A histidine on one of the target's helices lies near the middle of this binding site, with another histidine a turn away and a proline-rich loop to one side. The target is the fungal small ribosomal subunit protein uS8m, and the binder is a 74-residue minibinder.

Target: MSLVNLAHVCSHLNNACKARLGLTSIPNSKLHLKLALALQNDGYLSSVVRGGPTPPPVHPILGNPNPVDEVEGIEPVTQSNVATRRLWLGLKYWQSEPVLGKLSMVSKPTRRVTIDVAGLRRVIRGERDNTVEGIRSPGESLYISTDRGILEARECVEKKLGGLVLCRIR

Starting binder: DDDEDMTEEEFEESMKRRIREQLLKNFPIVYPELAGDPAALARFRRRINRMSQLELMRLEQAFIQRRAEILRQQ

Here is the predicted structure of the unmutated complex.
Amino acid sequence: MSLVNLAHVCSHLNNACKARLGLTSIPNSKLHLKLALALQNDGYLSSVVRGGPTPPPVHPILGNPNPVDEVEGIEPVTQSNVATRRLWLGLKYWQSEPVLGKLSMVSKPTRRVTIDVAGLRRVIRGERDNTVEGIRSPGESLYISTDRGILEARECVEKKLGGLVLCRIR
Amino acid sequence: DDDEDMTEEEFEESMKRRIREQLLKNFPIVYPELAGDPAALARFRRRINRMSQLELMRLEQAFIQRRAEILRQQ
Repeated sequence: MSLVNLAHVCSHLNNACKARLGLTSIPNSKLHLKLALALQNDGYLSSVVRGGPTPPPVHPILGNPNPVDEVEGIEPVTQSNVATRRLWLGLKYWQSEPVLGKLSMVSKPTRRVTIDVAGLRRVIRGERDNTVEGIRSPGESLYISTDRGILEARECVEKKLGGLVLCRIR
Repeated sequence: DDDEDMTEEEFEESMKRRIREQLLKNFPIVYPELAGDPAALARFRRRINRMSQLELMRLEQAFIQRRAEILRQQ
């Protein structure tokens, strides 16, 4: 798990949203994929697609009328192309503002932050737990790396899981 | 996870390199009137080599949109 690389991903996504891009890519890794899928599941990303260095067909974003064959432009991961694989992320906007908002790291390579279920219960109520500020609005999210993958704070409480606090969205 | 840590500069440069390669690949498609002009391509290459990451990202988005418009008119 590279928190250094995750911090770069967060900074990159913030910049892509400032530029109002519809589509951007990040390096493919297990950590990046798990986070991207969690973000998509929570409605922050419109798409998560594994692909190569060439942008996938942009039909949903740019209005291409013939989408069927463009799904096949996503190459399967093979031994020969693993190092060139990227995750392509669709960004969302509502009333000209990024839906994703601002990602910020909570754990850093030099300072890992963990939280238990009791701490997460405090945080989702809006209370501070140690160095972790509370969630103050329904639009905020906090992502935790648990034994069962990367989950949002409220789901962690439901499943009674704690773990390493990765990042938050405000 | 078996990924090696990258410095900020390495991460930024990998992103810029990918975009520059895609811009050069799509240059003759986006500017078909310049497709056979090596001086225009050389000027374009020099221009994108000086661009920041944010400028490159915006230019890539514009190229994607322009390419899609050209293909739709076919």

Structures and outcomes alike come from comparing computed models, and nothing here is measured. Each mutant is made from the current lead, the best design so far, and judged against it.

Q: Could you tell me whether T7Y improves the binder's affinity?

A: No, predicted affinity drops steeply. Binder T7, in the N-terminal loop, only grazes target H8, and the mutant cannot be placed reliably. So faint a contact does not explain the loss.

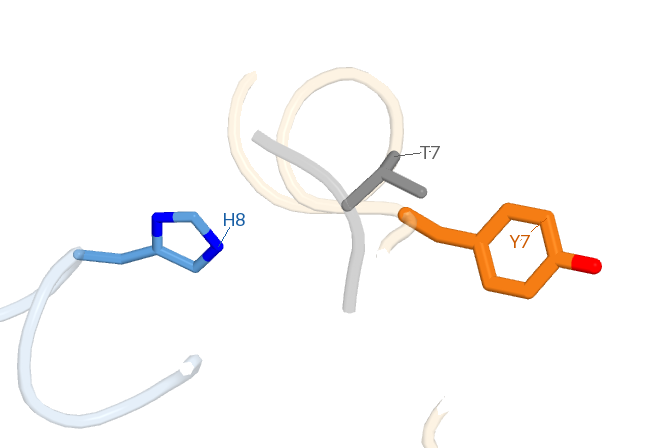
T7Y overlaid on the earlier pose near target H8, with the old side chain gray, the new one orange and target residues blue. Here and below, any dashes link polar atoms that lie close in one sampled model; the description keeps to bonds found in a majority of the models.

Q: If E8S is introduced, what happens to binding?

A: Predicted binding decreases. Binder E8, in helix 1, rests against target H8. With serine the pose becomes uncertain, perhaps because it is too short to cover the histidine.

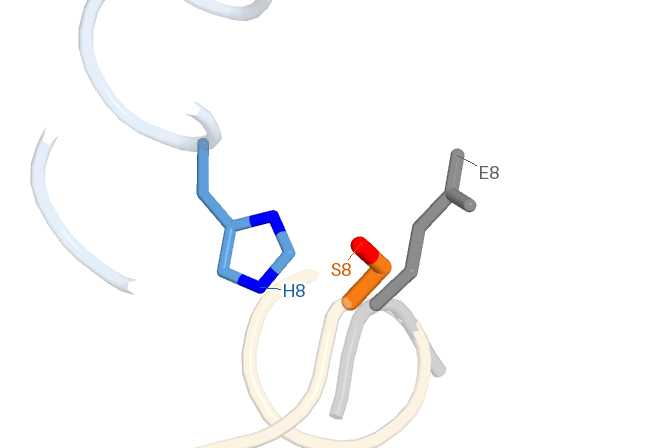
E8S overlaid on the earlier pose, with target H8.

Q: Would E4L make the binder hold on more firmly?

A: No, about as firmly as before in the model, so E4 stays. This loop position hydrogen-bonds to target N5 through its backbone, which leucine does equally well.

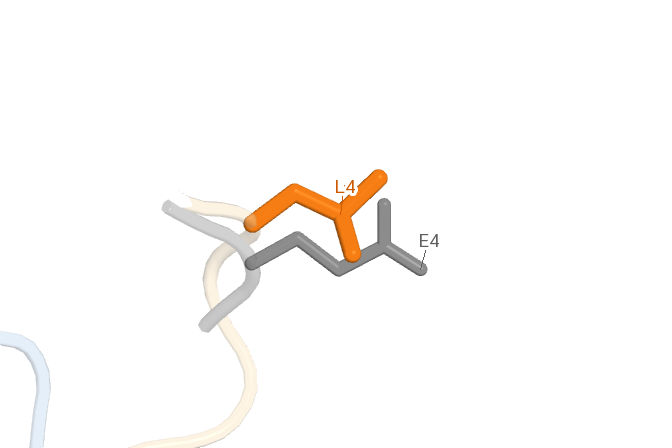
E4L, with no target residue close enough to draw.

Q: Does the mutant with D3L and M57W bind less or more avidly?

A: Far less avidly, as predicted, with no dependable pose. Binder loop residue D3 only skims target S2, N5 and S29, whereas M57, in helix 3, nestles against target H12, A16 and L21. Tryptophan may be too bulky there, but neither substitution is tested alone.

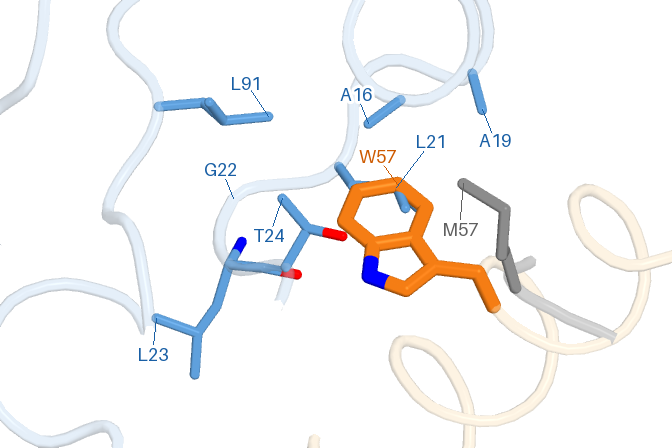
M57W overlaid on the earlier pose, with target residues including A16, A19 and L21.

Q: Does D5L improve affinity?

A: No, computed affinity drops, and the pose is unsettled. Binder D5 hydrogen-bonds to target S2 and leans on V4. Leucine's side chain cannot make that bond, which probably helps secure the loop.

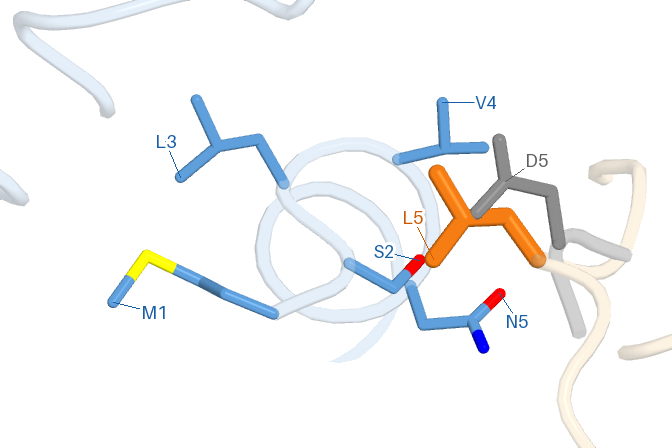
D5L overlaid on the earlier pose, with target M1 through N5.

Q: What happens to binding with Q53G?

A: Modelled binding decreases sharply, leaving the placement in doubt. Binder Q53, in helix 3, hydrogen-bonds to target H12. Glycine has no side chain to do so and may also loosen the helix.

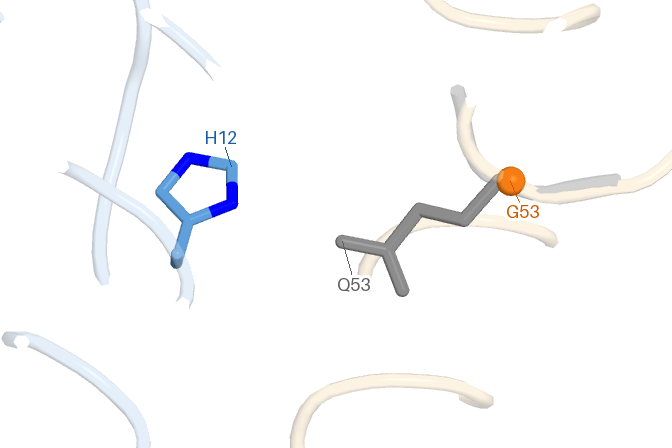
Q53G overlaid on the earlier pose, with target H12.

Q: Would Q53Y give a firmer hold?

A: Yes, the predicted hold is firmer, and this mutant becomes the current lead. Tyrosine preserves the hydrogen bond to target H12, although binder M57 loses contact with target H12 and A16. An aromatic ring with a polar tip may suit the histidine better than an amide does.

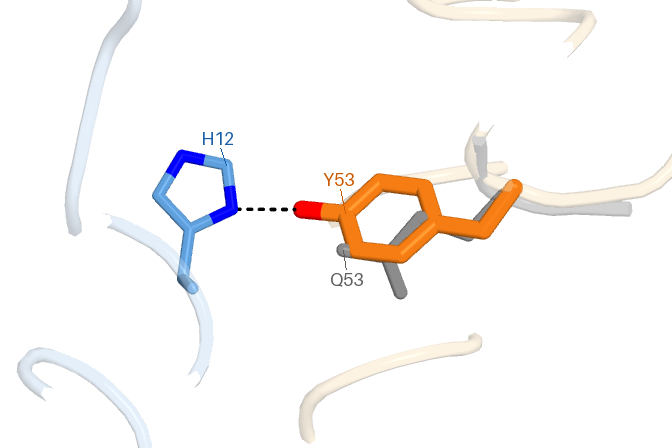
Q53Y beside target H12.

Q: Does the Q22G mutant bind less or more avidly than the current lead?

A: More avidly, by prediction, so Q22G is carried forward. Binder Q22, in helix 1, lies against target P53 and T54 and hydrogen-bonds to the latter, while glycine hardly reaches either. Meanwhile, binder Q61 gains a hydrogen bond to the backbone of target L23, and binder I64 meets target L62. The benefit may come from this resettling of helix 3.

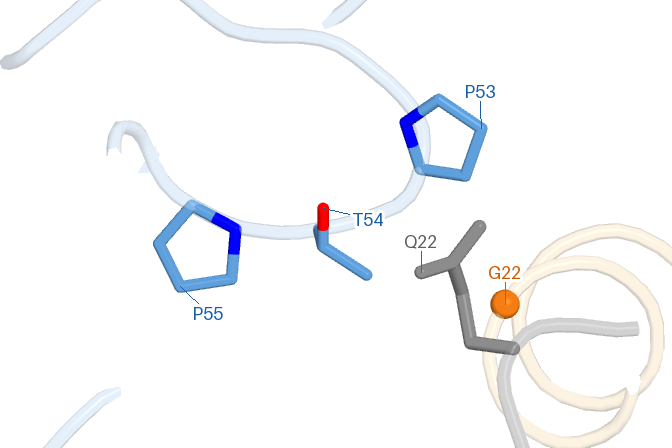
Q22G beside target P53, T54 and P55.

Q: Can you tell me whether Q61N improves affinity?

A: Yes, predicted affinity improves, and N61 joins the current lead. Both amides, at this helix 3 position, touch target L21 and hydrogen-bond to the backbone of target G22 and L23. The unchanged contacts leave the gain unexplained, though the shorter side chain may have less flexibility to lose.

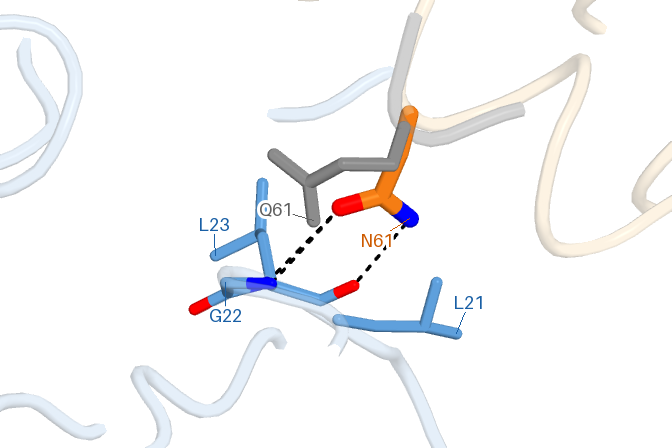
Q61N beside target L21, G22 and L23.

Q: Suppose R72Y goes in: what happens to binding?

A: Computed binding decreases. Binder R72, late in helix 3, hydrogen-bonds to the backbone of target L62, and tyrosine finds no lasting contact. Losing arginine's long-reaching donor seems to matter, even though binder R18 no longer sits close to the like-charged target R86.

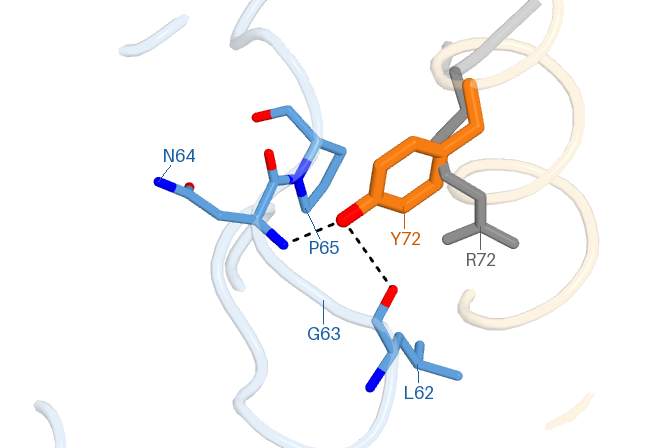
R72Y beside target L62, G63, N64 and P65.

Q: With I64L, would the binder grip more firmly?

A: No, the modelled grip is about the same, and I64 remains. In helix 3, isoleucine touches target L23, P55, L62 and W88, while leucine keeps only P55 and W88. This greasy patch apparently accepts either shape.

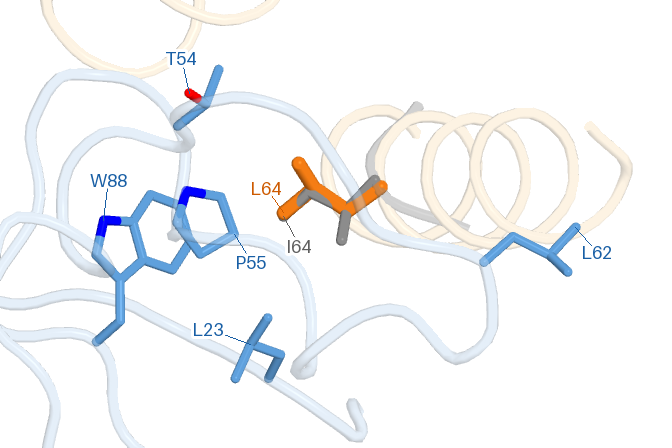
I64L among target L23, T54, P55, L62 and W88.

Q: Is the mutant with E4K and M6F less or more avid?

A: About equally avid in the prediction, so neither is kept. Binder position 4 still hydrogen-bonds to target N5, and position 6 to target N5 and H8. These bonds use the loop's backbone, which likely explains the tolerance.

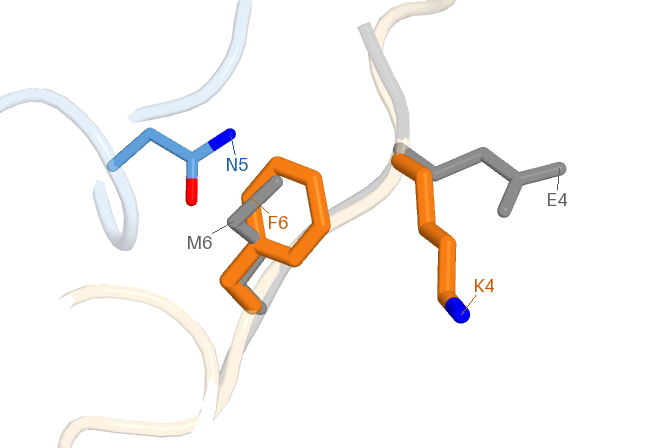
E4K and M6F beside target N5.

Q: Do D5M and M6R together improve affinity?

A: No, predicted affinity drops heavily, and the pose shifts. Binder M5 lacks aspartate's bond to target S2 and takes over the backbone bonds to target N5 and H8, leaving R6 just brushing target V4. Binder E4, E8 and F11 lose contacts with target N5, H8 and V9 respectively, while binder N26 gains one with target T54. The loop appears to slip out of register, though neither substitution can be singled out.

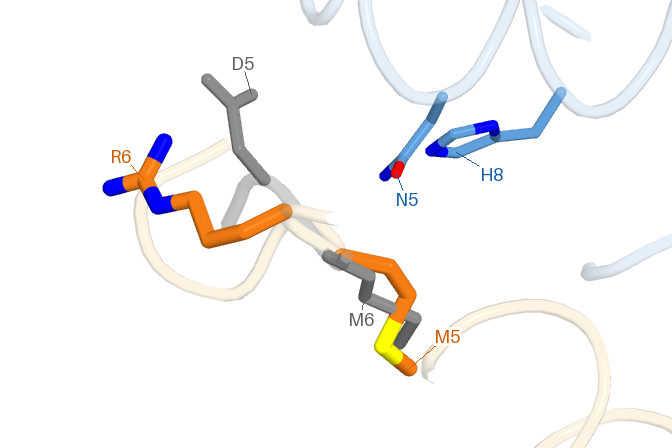
D5M and M6R near target N5 and H8, with the old binder overlaid on the new pose.

Q: What happens to binding on introducing R18Q and K25Q?

A: Predicted binding increases, and both helix 1 substitutions enter the current lead. Binder R18 holds a positive charge against target R86, whereas Q18 keeps the contact and adds a backbone hydrogen bond. Binder K25 scarcely meets target T54, while Q25 settles against target P53. Binder E60 also gains a salt bridge to target R86. Relief of repulsion is plausible, but the credit belongs to the pair.

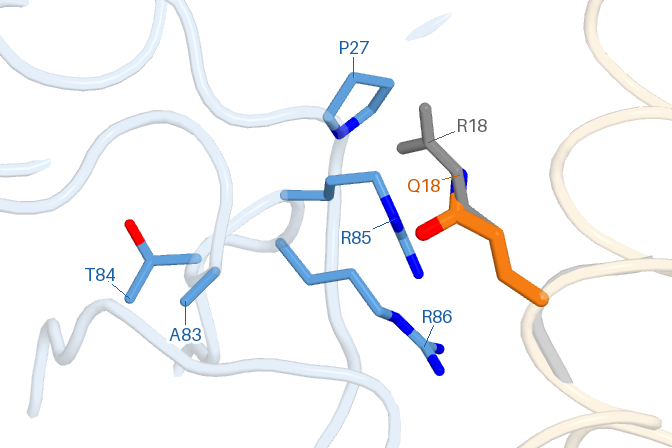
R18Q with target residues including T84, R85 and R86.

Q: Would G22F tighten the hold?

A: No, the computed hold is about as firm, so binder G22 stays. Phenylalanine covers target P53, T54 and P55, which glycine leaves almost untouched. Binder D1 also bonds to the backbone of target M1, and binder R67 reaches target T54. The extra contacts bring no clear gain, but bulk is tolerated, so size alone is unlikely to have been glutamine's drawback.

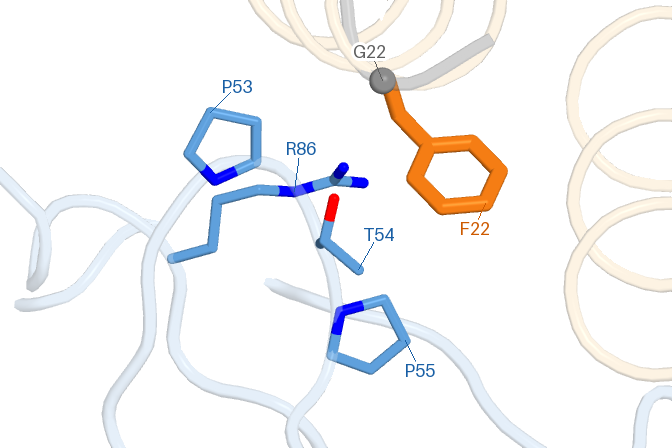
G22F beside target P53, T54, P55 and R86.

Q: Does the N26E mutant bind less or more avidly?

A: About equally avidly, as modelled, and N26 is retained. In helix 1, glutamate rests on target T54, which asparagine only grazes, but binder I64 loses touch with target W88. The two effects may cancel.

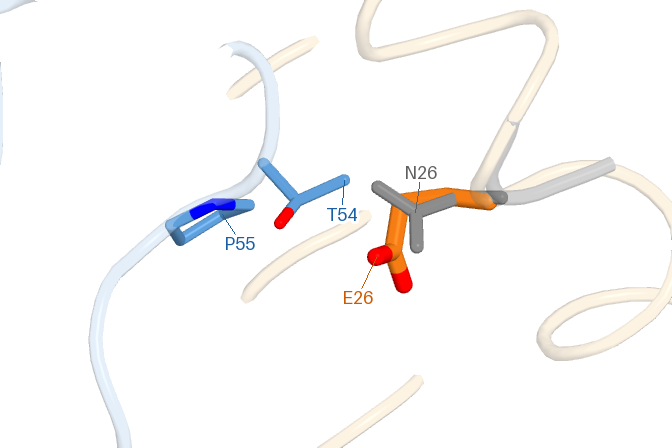
N26E beside target T54 and P55.

The best design overall carries R18Q, Q22G, K25Q, Q53Y and Q61N. It is predicted to bind far better than the start, with a confidently modelled interface.

Final binder: DDDEDMTEEEFEESMKRQIREGLLQNFPIVYPELAGDPAALARFRRRINRMSYLELMRLENAFIQRRAEILRQQ

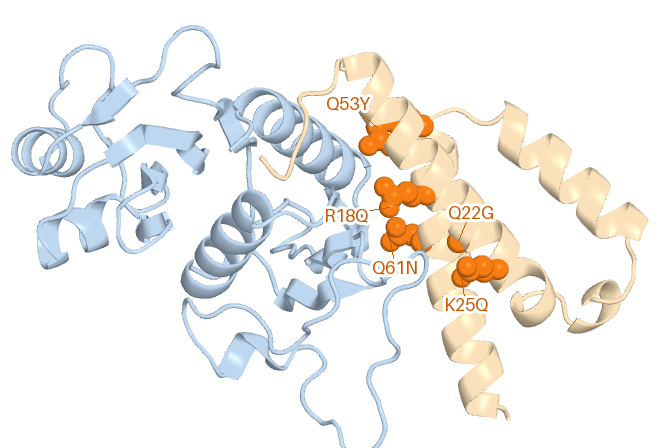
The final complex, with the target pale blue, the binder pale orange and the side chains that differ from the start as orange spheres.

The predictions favor a binder loop that offers its backbone at positions 4 and 6 to target N5 and H8, with D5 bonding to target S2 and T7 left in place. Binder E8, F11 and M15 cover the surface around target H8, V9, H12 and P27. In helix 3, they favor tyrosine at 53 for target H12, methionine at 57 beside target L21, a short amide at 61 for the target's G22 and L23 backbone, an aliphatic side chain at 64 for target P55 and W88, and arginine over tyrosine at 72.

Near target R85, R86 and P53, the models prefer neutral glutamines at binder 18 and 25, tested together, with binder E21 and E60 forming salt bridges to the arginines. Position 22 does as well with glycine as with phenylalanine. The predictions argue against tyrosine at 7, serine at 8, glycine at 53 and a greasy replacement for D5. On the weaker evidence of paired substitutions, they also discourage tryptophan at 57 and a positive charge facing target R86.